Engineer: The target is bacterial small ribosomal subunit protein bS16: MVKIRLTRVGAKNKPAYRIVAMDSREPRDGKHLEILGFYDPKTDPATIQLKEERILYWLSQGAQPTDTVLSILKRYGVWDKFLAMKKSAKSSA

The starting binder is a nanobody: QVQLQESGGGLVQAGGSLRVSCAASGRDSRRYIMAWFRQAPGKEREFLAAMNSRGRPVYGDSVRGRFTISRDYAKNSVDLQLDGLRPEDTAVYYCAAYRDDIIATTTSAYSYWGQGTQVTVSS

Folding the sequences together gives this model.
């Protein structure tokens, strides 16, 4: 099963995060399938970058976001776009 | 409810400069993140720069050092100074806004959009 999750990067007291697609059997620090975004909470202002098209692709393939990633996707409009894509695919008749 | 109006686009020669402005109106619009994107023909909208409500800027990598974002709280406007313009900077420049503490560089995060202003750079 593919998960979409955060992985911590950066120095011990300068954390930043990647949003990644990875196999759920991998440990938290294990290999990822694709980098889907980057969150830097330490800049002022904090920044978040989302590879929207790649996130939508993995969601369409059944990848499961963690609760934290789902909150991010909802907050920045990606989840609503995914739901709209599902409705369009379903309503072909 | 936020309304955004861009202005300042036009035709300029390569190497020239231009200033585009985005006026914001509506309830609590001063508390919004304000950003500039652009869209060249046949391409997706590209993040250029944003400024949070406290005047702290973020720049996209492709324009760092050439473009400068500024915010005028009295006028409730956000300007983008475009210096060292090149023909590949030709695009429609869009102002966008949303309310958050974190600057997102993806278009889906932005709740309000202006109509765009055309910038054309001739060689």
């Amino acid at each position: 099963m593919v998960k979409i999750r955060l992985t911590r990067v950066g120095a011990k007291n300068k954390p930043a995060y990647r949003i990644v697609a990875m196999d759920s059997r991998e440990p938290r620090d294990g290999k990822h399938l694709e980098i889907l975004g980057f969150y830097d909470p330490k800049t002022d202002p904090a920044t978040i970058q989302l590879k929207e098209e790649r996130i939508l692709y993995w969601l369409s393939q059944g990848a499961q976001p963690t609760d934290t990633v789902l909150s991010i996707l909802k907050r920045y409009g990606v989840w609503d776009k995914f739901l709209a894509m599902k409705k369009s695919a379903k309503s072909s008749a | 409810q936020v309304q955004l109006q861009e202005s300042g686009g036009g035709l300029v020669q390569a190497g020239g400069s231009l200033r585009v402005s985005c006026a914001a109106s509506g309830r609590d619009s001063r508390r919004y993140i304000m950003a500039w994107f652009r869209q060249a023909p046949g391409k997706e909208r590209e993040f250029l720069a944003a400024m949070n409500s406290r005047g702290r800027p973020v720049y996209g990598d492709s324009v760092r050092g050439r473009f400068t974002i500024s915010r005028d709280y009295a006028k409730n406007s956000v300007d983008l100074q475009l210096d060292g313009l090149r023909p590949e900077d030709t695009a429609v420049y869009y102002c966008a806004a949303y309310r958050d503490d974190i600057i997102a560089t993806t278009t889906s995060a932005y709740s309000y959009w202006g109509q765009g202003t055309q910038v054309t750079v001739s060689s």

Where do they meet?

Analyst: Mostly along target residues 44–53 and 75–77, numbering each chain sequentially. The binder's CDR2 places Arg54 and Arg56 against target Asp44, while CDR3 pairs backbones with target Ala46 and Ile48 and surrounds target Tyr76. All structures and outcomes here are computed, not measured.

Engineer: What's the binding verdict on N52W/A109H?

Analyst: Unfavorable: much weaker predicted binding. Binder Asn52 grazes target Asp44 and Pro45, and binder Ala109 nestles against target Tyr76 with a backbone hydrogen bond. The mutant has no reliable pose; either ring may be too bulky.

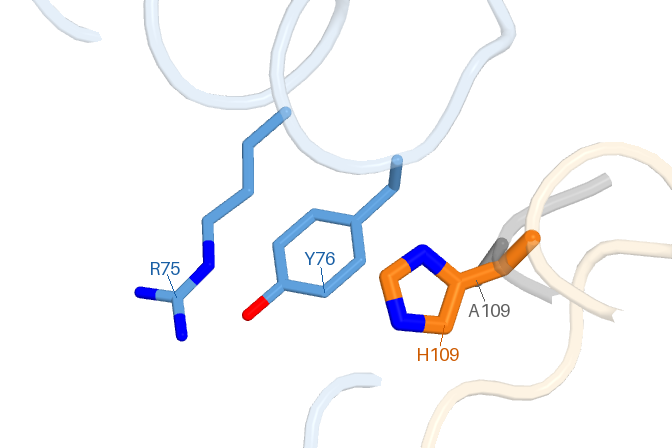
A109H, with the old side chain gray, the new one orange, and target Arg75 and Tyr76 blue. Only one of the repeated predictions is pictured each time, with dashes for its possible hydrogen bonds; only those that persist from model to model count as bonds in the text.

Engineer: Label N52R/T107K as gain, loss or neutral.

Analyst: A predicted gain, and the new running best. Binder Arg52 turns a glancing contact into a salt bridge with target Asp44 and packing against Pro45. Binder Lys107, unlike the threonine, reaches target Glu52 and pairs with Glu53, though near the target's positive Lys81. Either added charge could help.

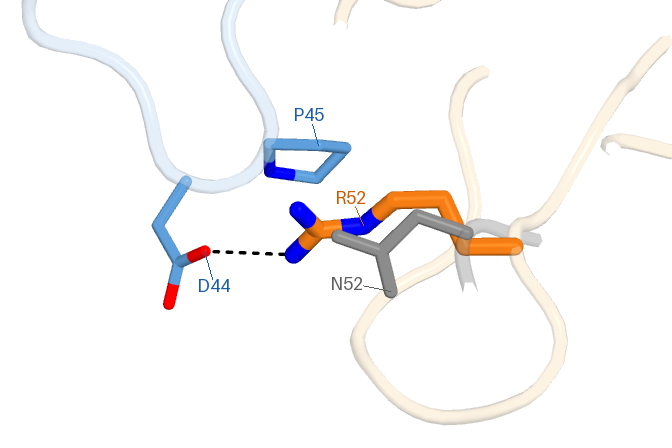
N52R beside target Asp44 and Pro45.

Engineer: Is complex formation favored or disfavored by R52N/V58L/T106I?

Analyst: Favored in the model, so this becomes the running best. The restored binder Asn52 hydrogen-bonds to target Asp44, which regains salt bridges with binder Arg54 and Arg56. Binder Leu58 keeps target Thr47 but leaves Pro45. Binder Ile106 still touches target Leu50 and trades a hydrogen bond to Glu52 for packing. Better nonpolar cover may outweigh hydrogen bonds lost at binder Thr105 and Ser108, but no mutation is isolated.

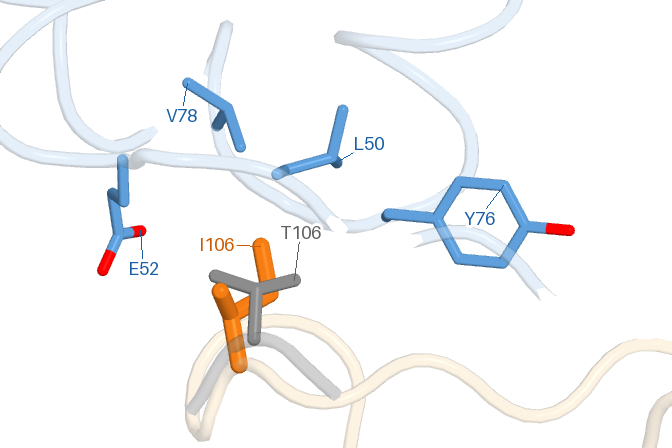
T106I among target Leu50, Glu52, Tyr76 and Val78.

Engineer: Does P57T/S108Y enhance binding?

Analyst: No, predicted binding falls sharply, leaving no dependable pose. Binder Pro57 only brushes target Pro45, whereas binder Ser108 hydrogen-bonds to target Glu52 and lies against Gly77. Tyrosine may crowd that spot, or losing proline may loosen CDR2.

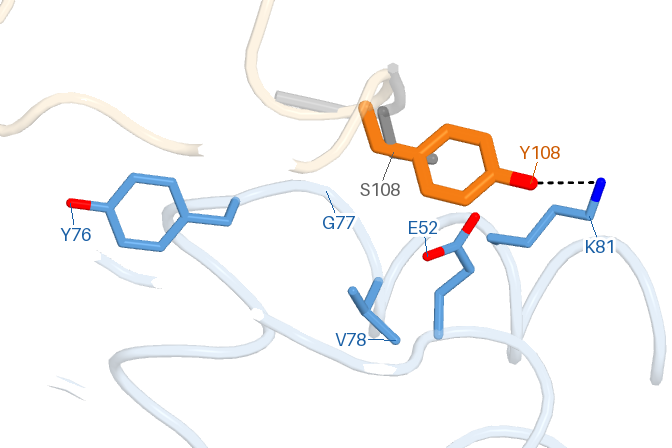
S108Y near target Glu52, Gly77 and Lys81.

Engineer: I106K/S108V: keep or toss?

Analyst: Toss; expected binding is far worse, and the pose uncertain. Lysine puts charge where isoleucine covers target Leu50, and valine lacks serine's hydroxyl for target Glu52. Either could be costly.

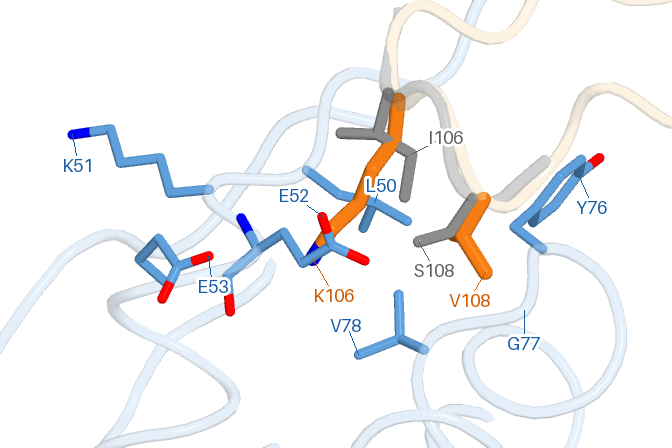
I106K/S108V laid onto the earlier pose, near target Leu50, Glu52 and Gly77.

Engineer: What's the verdict on N52I/R54N/R56T?

Analyst: Unfavorable: far weaker computed binding, with no convincing placement. The original side chains hold target Asp44 through a hydrogen bond and salt bridges, so replacing them together probably leaves its carboxylate poorly partnered.

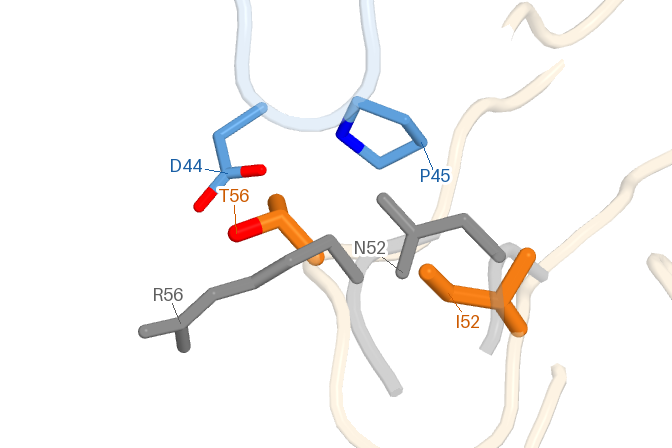
N52I/R56T beside target Asp44 and Pro45.

Engineer: Is R56P/I102V a gain, loss or neutral?

Analyst: A large predicted loss, without a trustworthy pose. Proline removes a salt bridge to target Asp44 and constrains the backbone. Valine shortens binder Ile102, possibly underfilling its niche among target Tyr39, Ala46, Thr47 and Ile48.

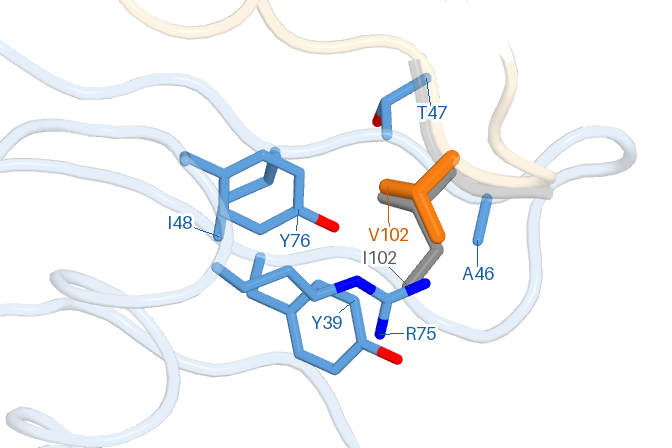
I102V among target Tyr39, Ala46, Thr47 and Ile48.

Engineer: Does D101T/A104S/I106T favor or disfavor the complex?

Analyst: It is predicted to disfavor it. Binder position 101 stays peripheral, and Ser104 keeps alanine's contact with target Tyr76. Binder Thr106 hydrogen-bonds to target Leu50's backbone instead of packing there. Binder Thr105 regains its backbone bond, while Asn52 loses target Pro45. The added hydrogen bonds apparently don't repay the lost packing.

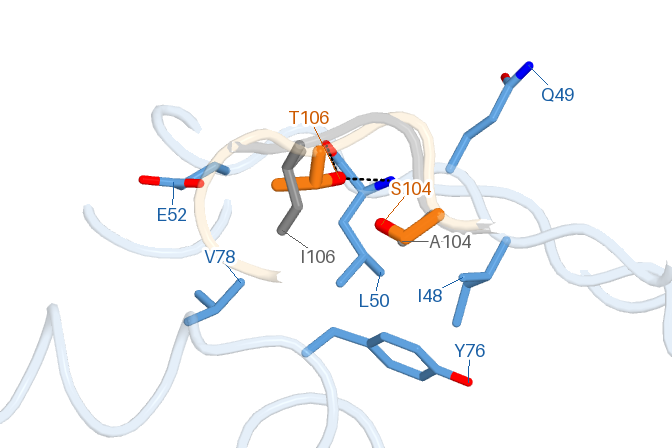
A104S/I106T near target Ile48, Leu50, Glu52 and Tyr76.

Engineer: Does R56I/S108D enhance binding?

Analyst: No, modeled binding drops steeply, and no clear pose emerges. Isoleucine cannot keep arginine's salt bridge to target Asp44, and aspartate may repel target Glu52, serine's hydrogen-bond partner.

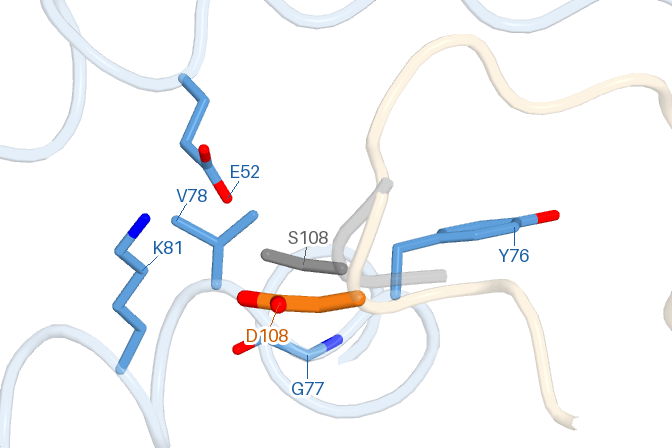
S108D near target Glu52, Gly77 and Lys81.

Engineer: Keep or toss Y98D/I103L/S108Y?

Analyst: Toss; predicted binding worsens greatly, with the pose unresolved. Binder Tyr98 normally leans on target Tyr76, and binder Ile103 covers target Pro45 while pairing backbones with Ala46 and Ile48. Disturbing either could matter, as could tyrosine's bulk at binder position 108.

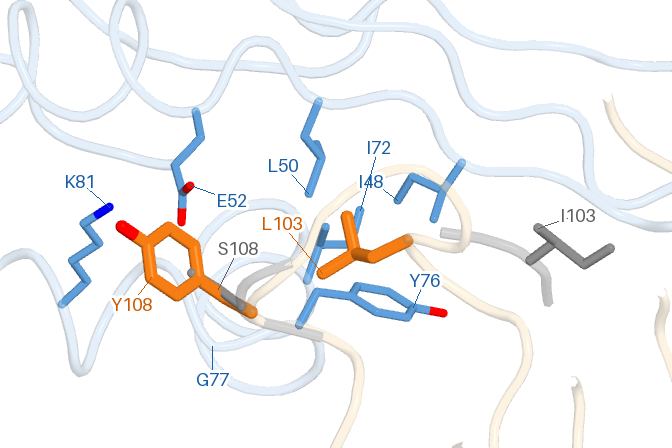
I103L/S108Y laid onto the earlier pose, near target Ile48, Glu52 and Tyr76.

Engineer: What's the binding verdict on D100Q/A104W?

Analyst: Unfavorable: much weaker in the prediction, with no settled pose. Glutamine cannot keep aspartate's salt bridge to target Arg75, and tryptophan may not fit where alanine meets target Tyr76.

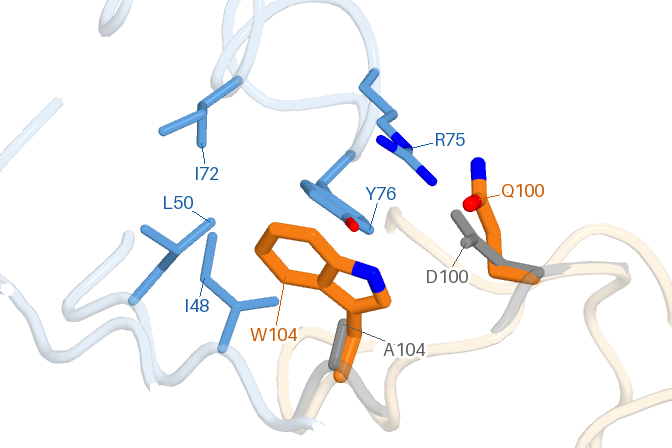
D100Q/A104W laid onto the earlier pose, near target Ile48, Arg75 and Tyr76.

Engineer: Gain, loss or neutral for R56N/A104T?

Analyst: A predicted loss. Binder Asn56 still touches target Asp44 and Pro45, but a hydrogen bond replaces the salt bridge. Binder Thr104 keeps target Tyr76 and adds packing and a hydrogen bond with Ile48. The lost charge may outweigh those additions, or threonine may fit less comfortably.

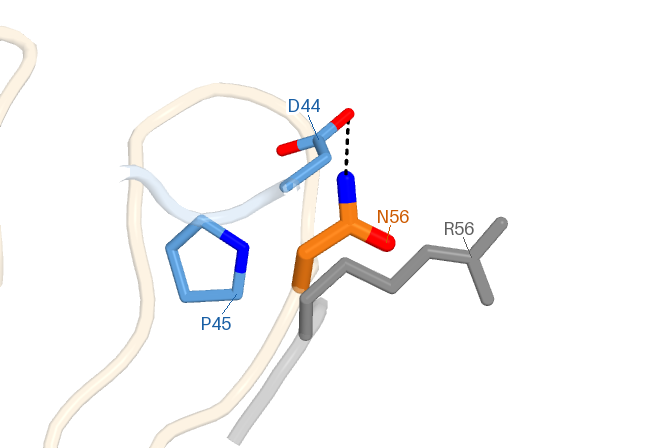
R56N beside target Asp44 and Pro45.

Engineer: Is complex formation favored or disfavored by K107T/A109S?

Analyst: Favored, by prediction, making this the running best. Binder Lys107 has no lasting target contact by now, nor does threonine. Binder Ser109, like alanine, rests against target Tyr76 and hydrogen-bonds to its backbone, now apparently through the hydroxyl. That may suit the site better, though the mutations aren't separated.

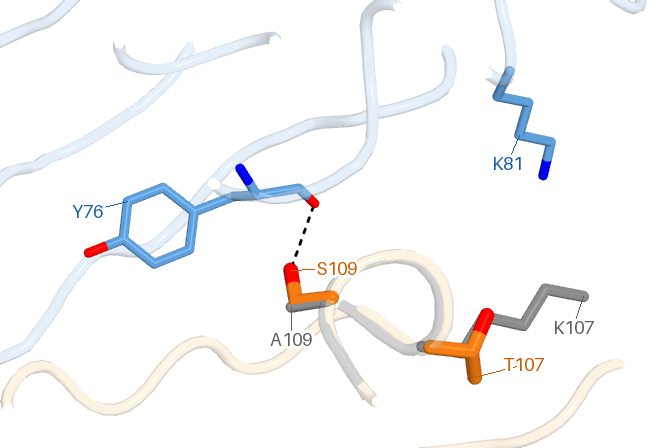
K107T/A109S near target Tyr76 and Lys81.

Engineer: Does R56S/R99E/D100Q enhance binding?

Analyst: No, it reduces expected binding. Binder Ser56 swaps the salt bridge to target Asp44 for a hydrogen bond. Binder Gln100 merely touches target Arg75, losing that salt bridge and its hold on Tyr76. Binder position 99 stays unengaged, and Asn52 loses target Pro45. Weaker charge pairing is a plausible cause.

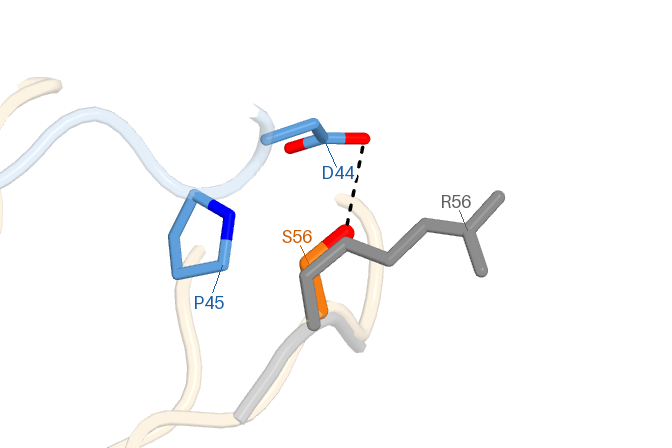
R56S beside target Asp44 and Pro45.

Engineer: D101G/S109P: keep or toss?

Analyst: Toss; computed binding is far worse. Binder Pro109 still meets target Tyr76 but cannot donate serine's hydrogen bond. Binder Gly101, like aspartate, only skims the target, though it might make CDR3 floppier.

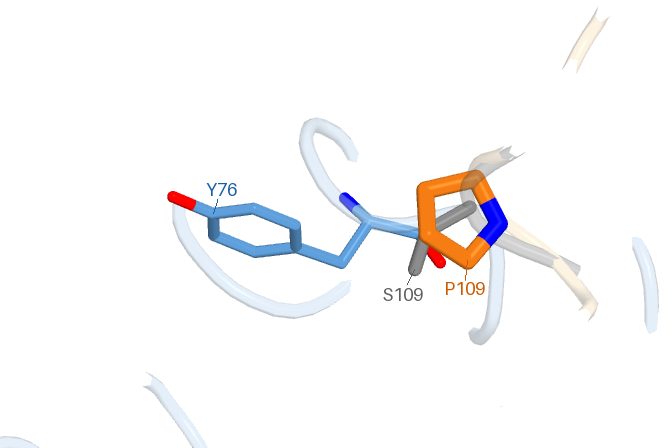
S109P beside target Tyr76.

Engineer: What's the verdict on N52S/I106L?

Analyst: Unfavorable: much weaker predicted binding. Binder Ser52 keeps target Pro45 but loses the hydrogen bond to Asp44, perhaps being too short. Binder Leu106 touches target Leu50 and Glu52 as isoleucine does, so the contacts reveal no penalty there.

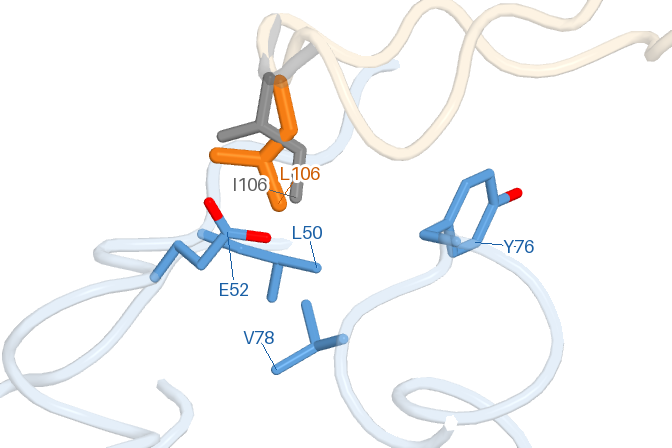
I106L among target Leu50, Glu52, Tyr76 and Val78.

Engineer: Which design is best overall?

Analyst: The one carrying V58L/T106I/A109S, with a confidently modeled interface and far better predicted binding than the start: QVQLQESGGGLVQAGGSLRVSCAASGRDSRRYIMAWFRQAPGKEREFLAAMNSRGRPLYGDSVRGRFTISRDYAKNSVDLQLDGLRPEDTAVYYCAAYRDDIIATITSSYSYWGQGTQVTVSS

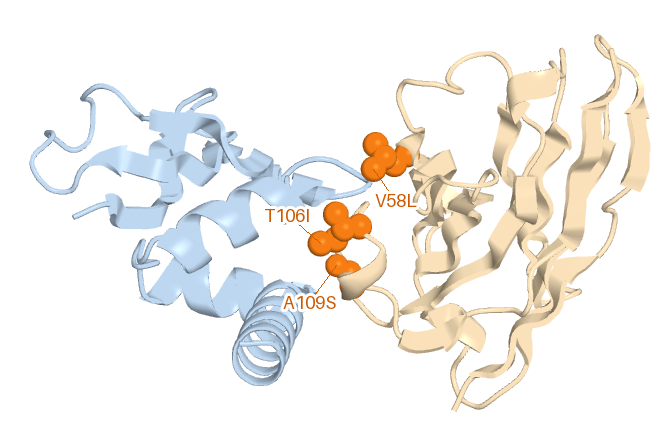
The final complex, target pale blue and binder pale orange, with V58L/T106I/A109S as orange spheres.

Engineer: What does this target want from a binder?

Analyst: Since the mutations come in groups, single-position preferences are inferences. In CDR2, the predictions favor Asn52 and positive Arg54 and Arg56 around target Asp44, with binder Leu58 against target Thr47.

In CDR3, they favor nonpolar Ile102, Ile103 and Ile106 along target Pro45 to Leu50, and negative binder Asp100 opposite target Arg75. Binder Tyr98, small Ala104 and hydrogen-bonding Ser109 flank target Tyr76, while binder Ser108 offers target Glu52 a compact hydroxyl.

They disfavor stripping the charges that face target Asp44 and Arg75, putting bulk at binder positions 104, 108 or 109, proline at 56 or 109, and polar side chains at 106.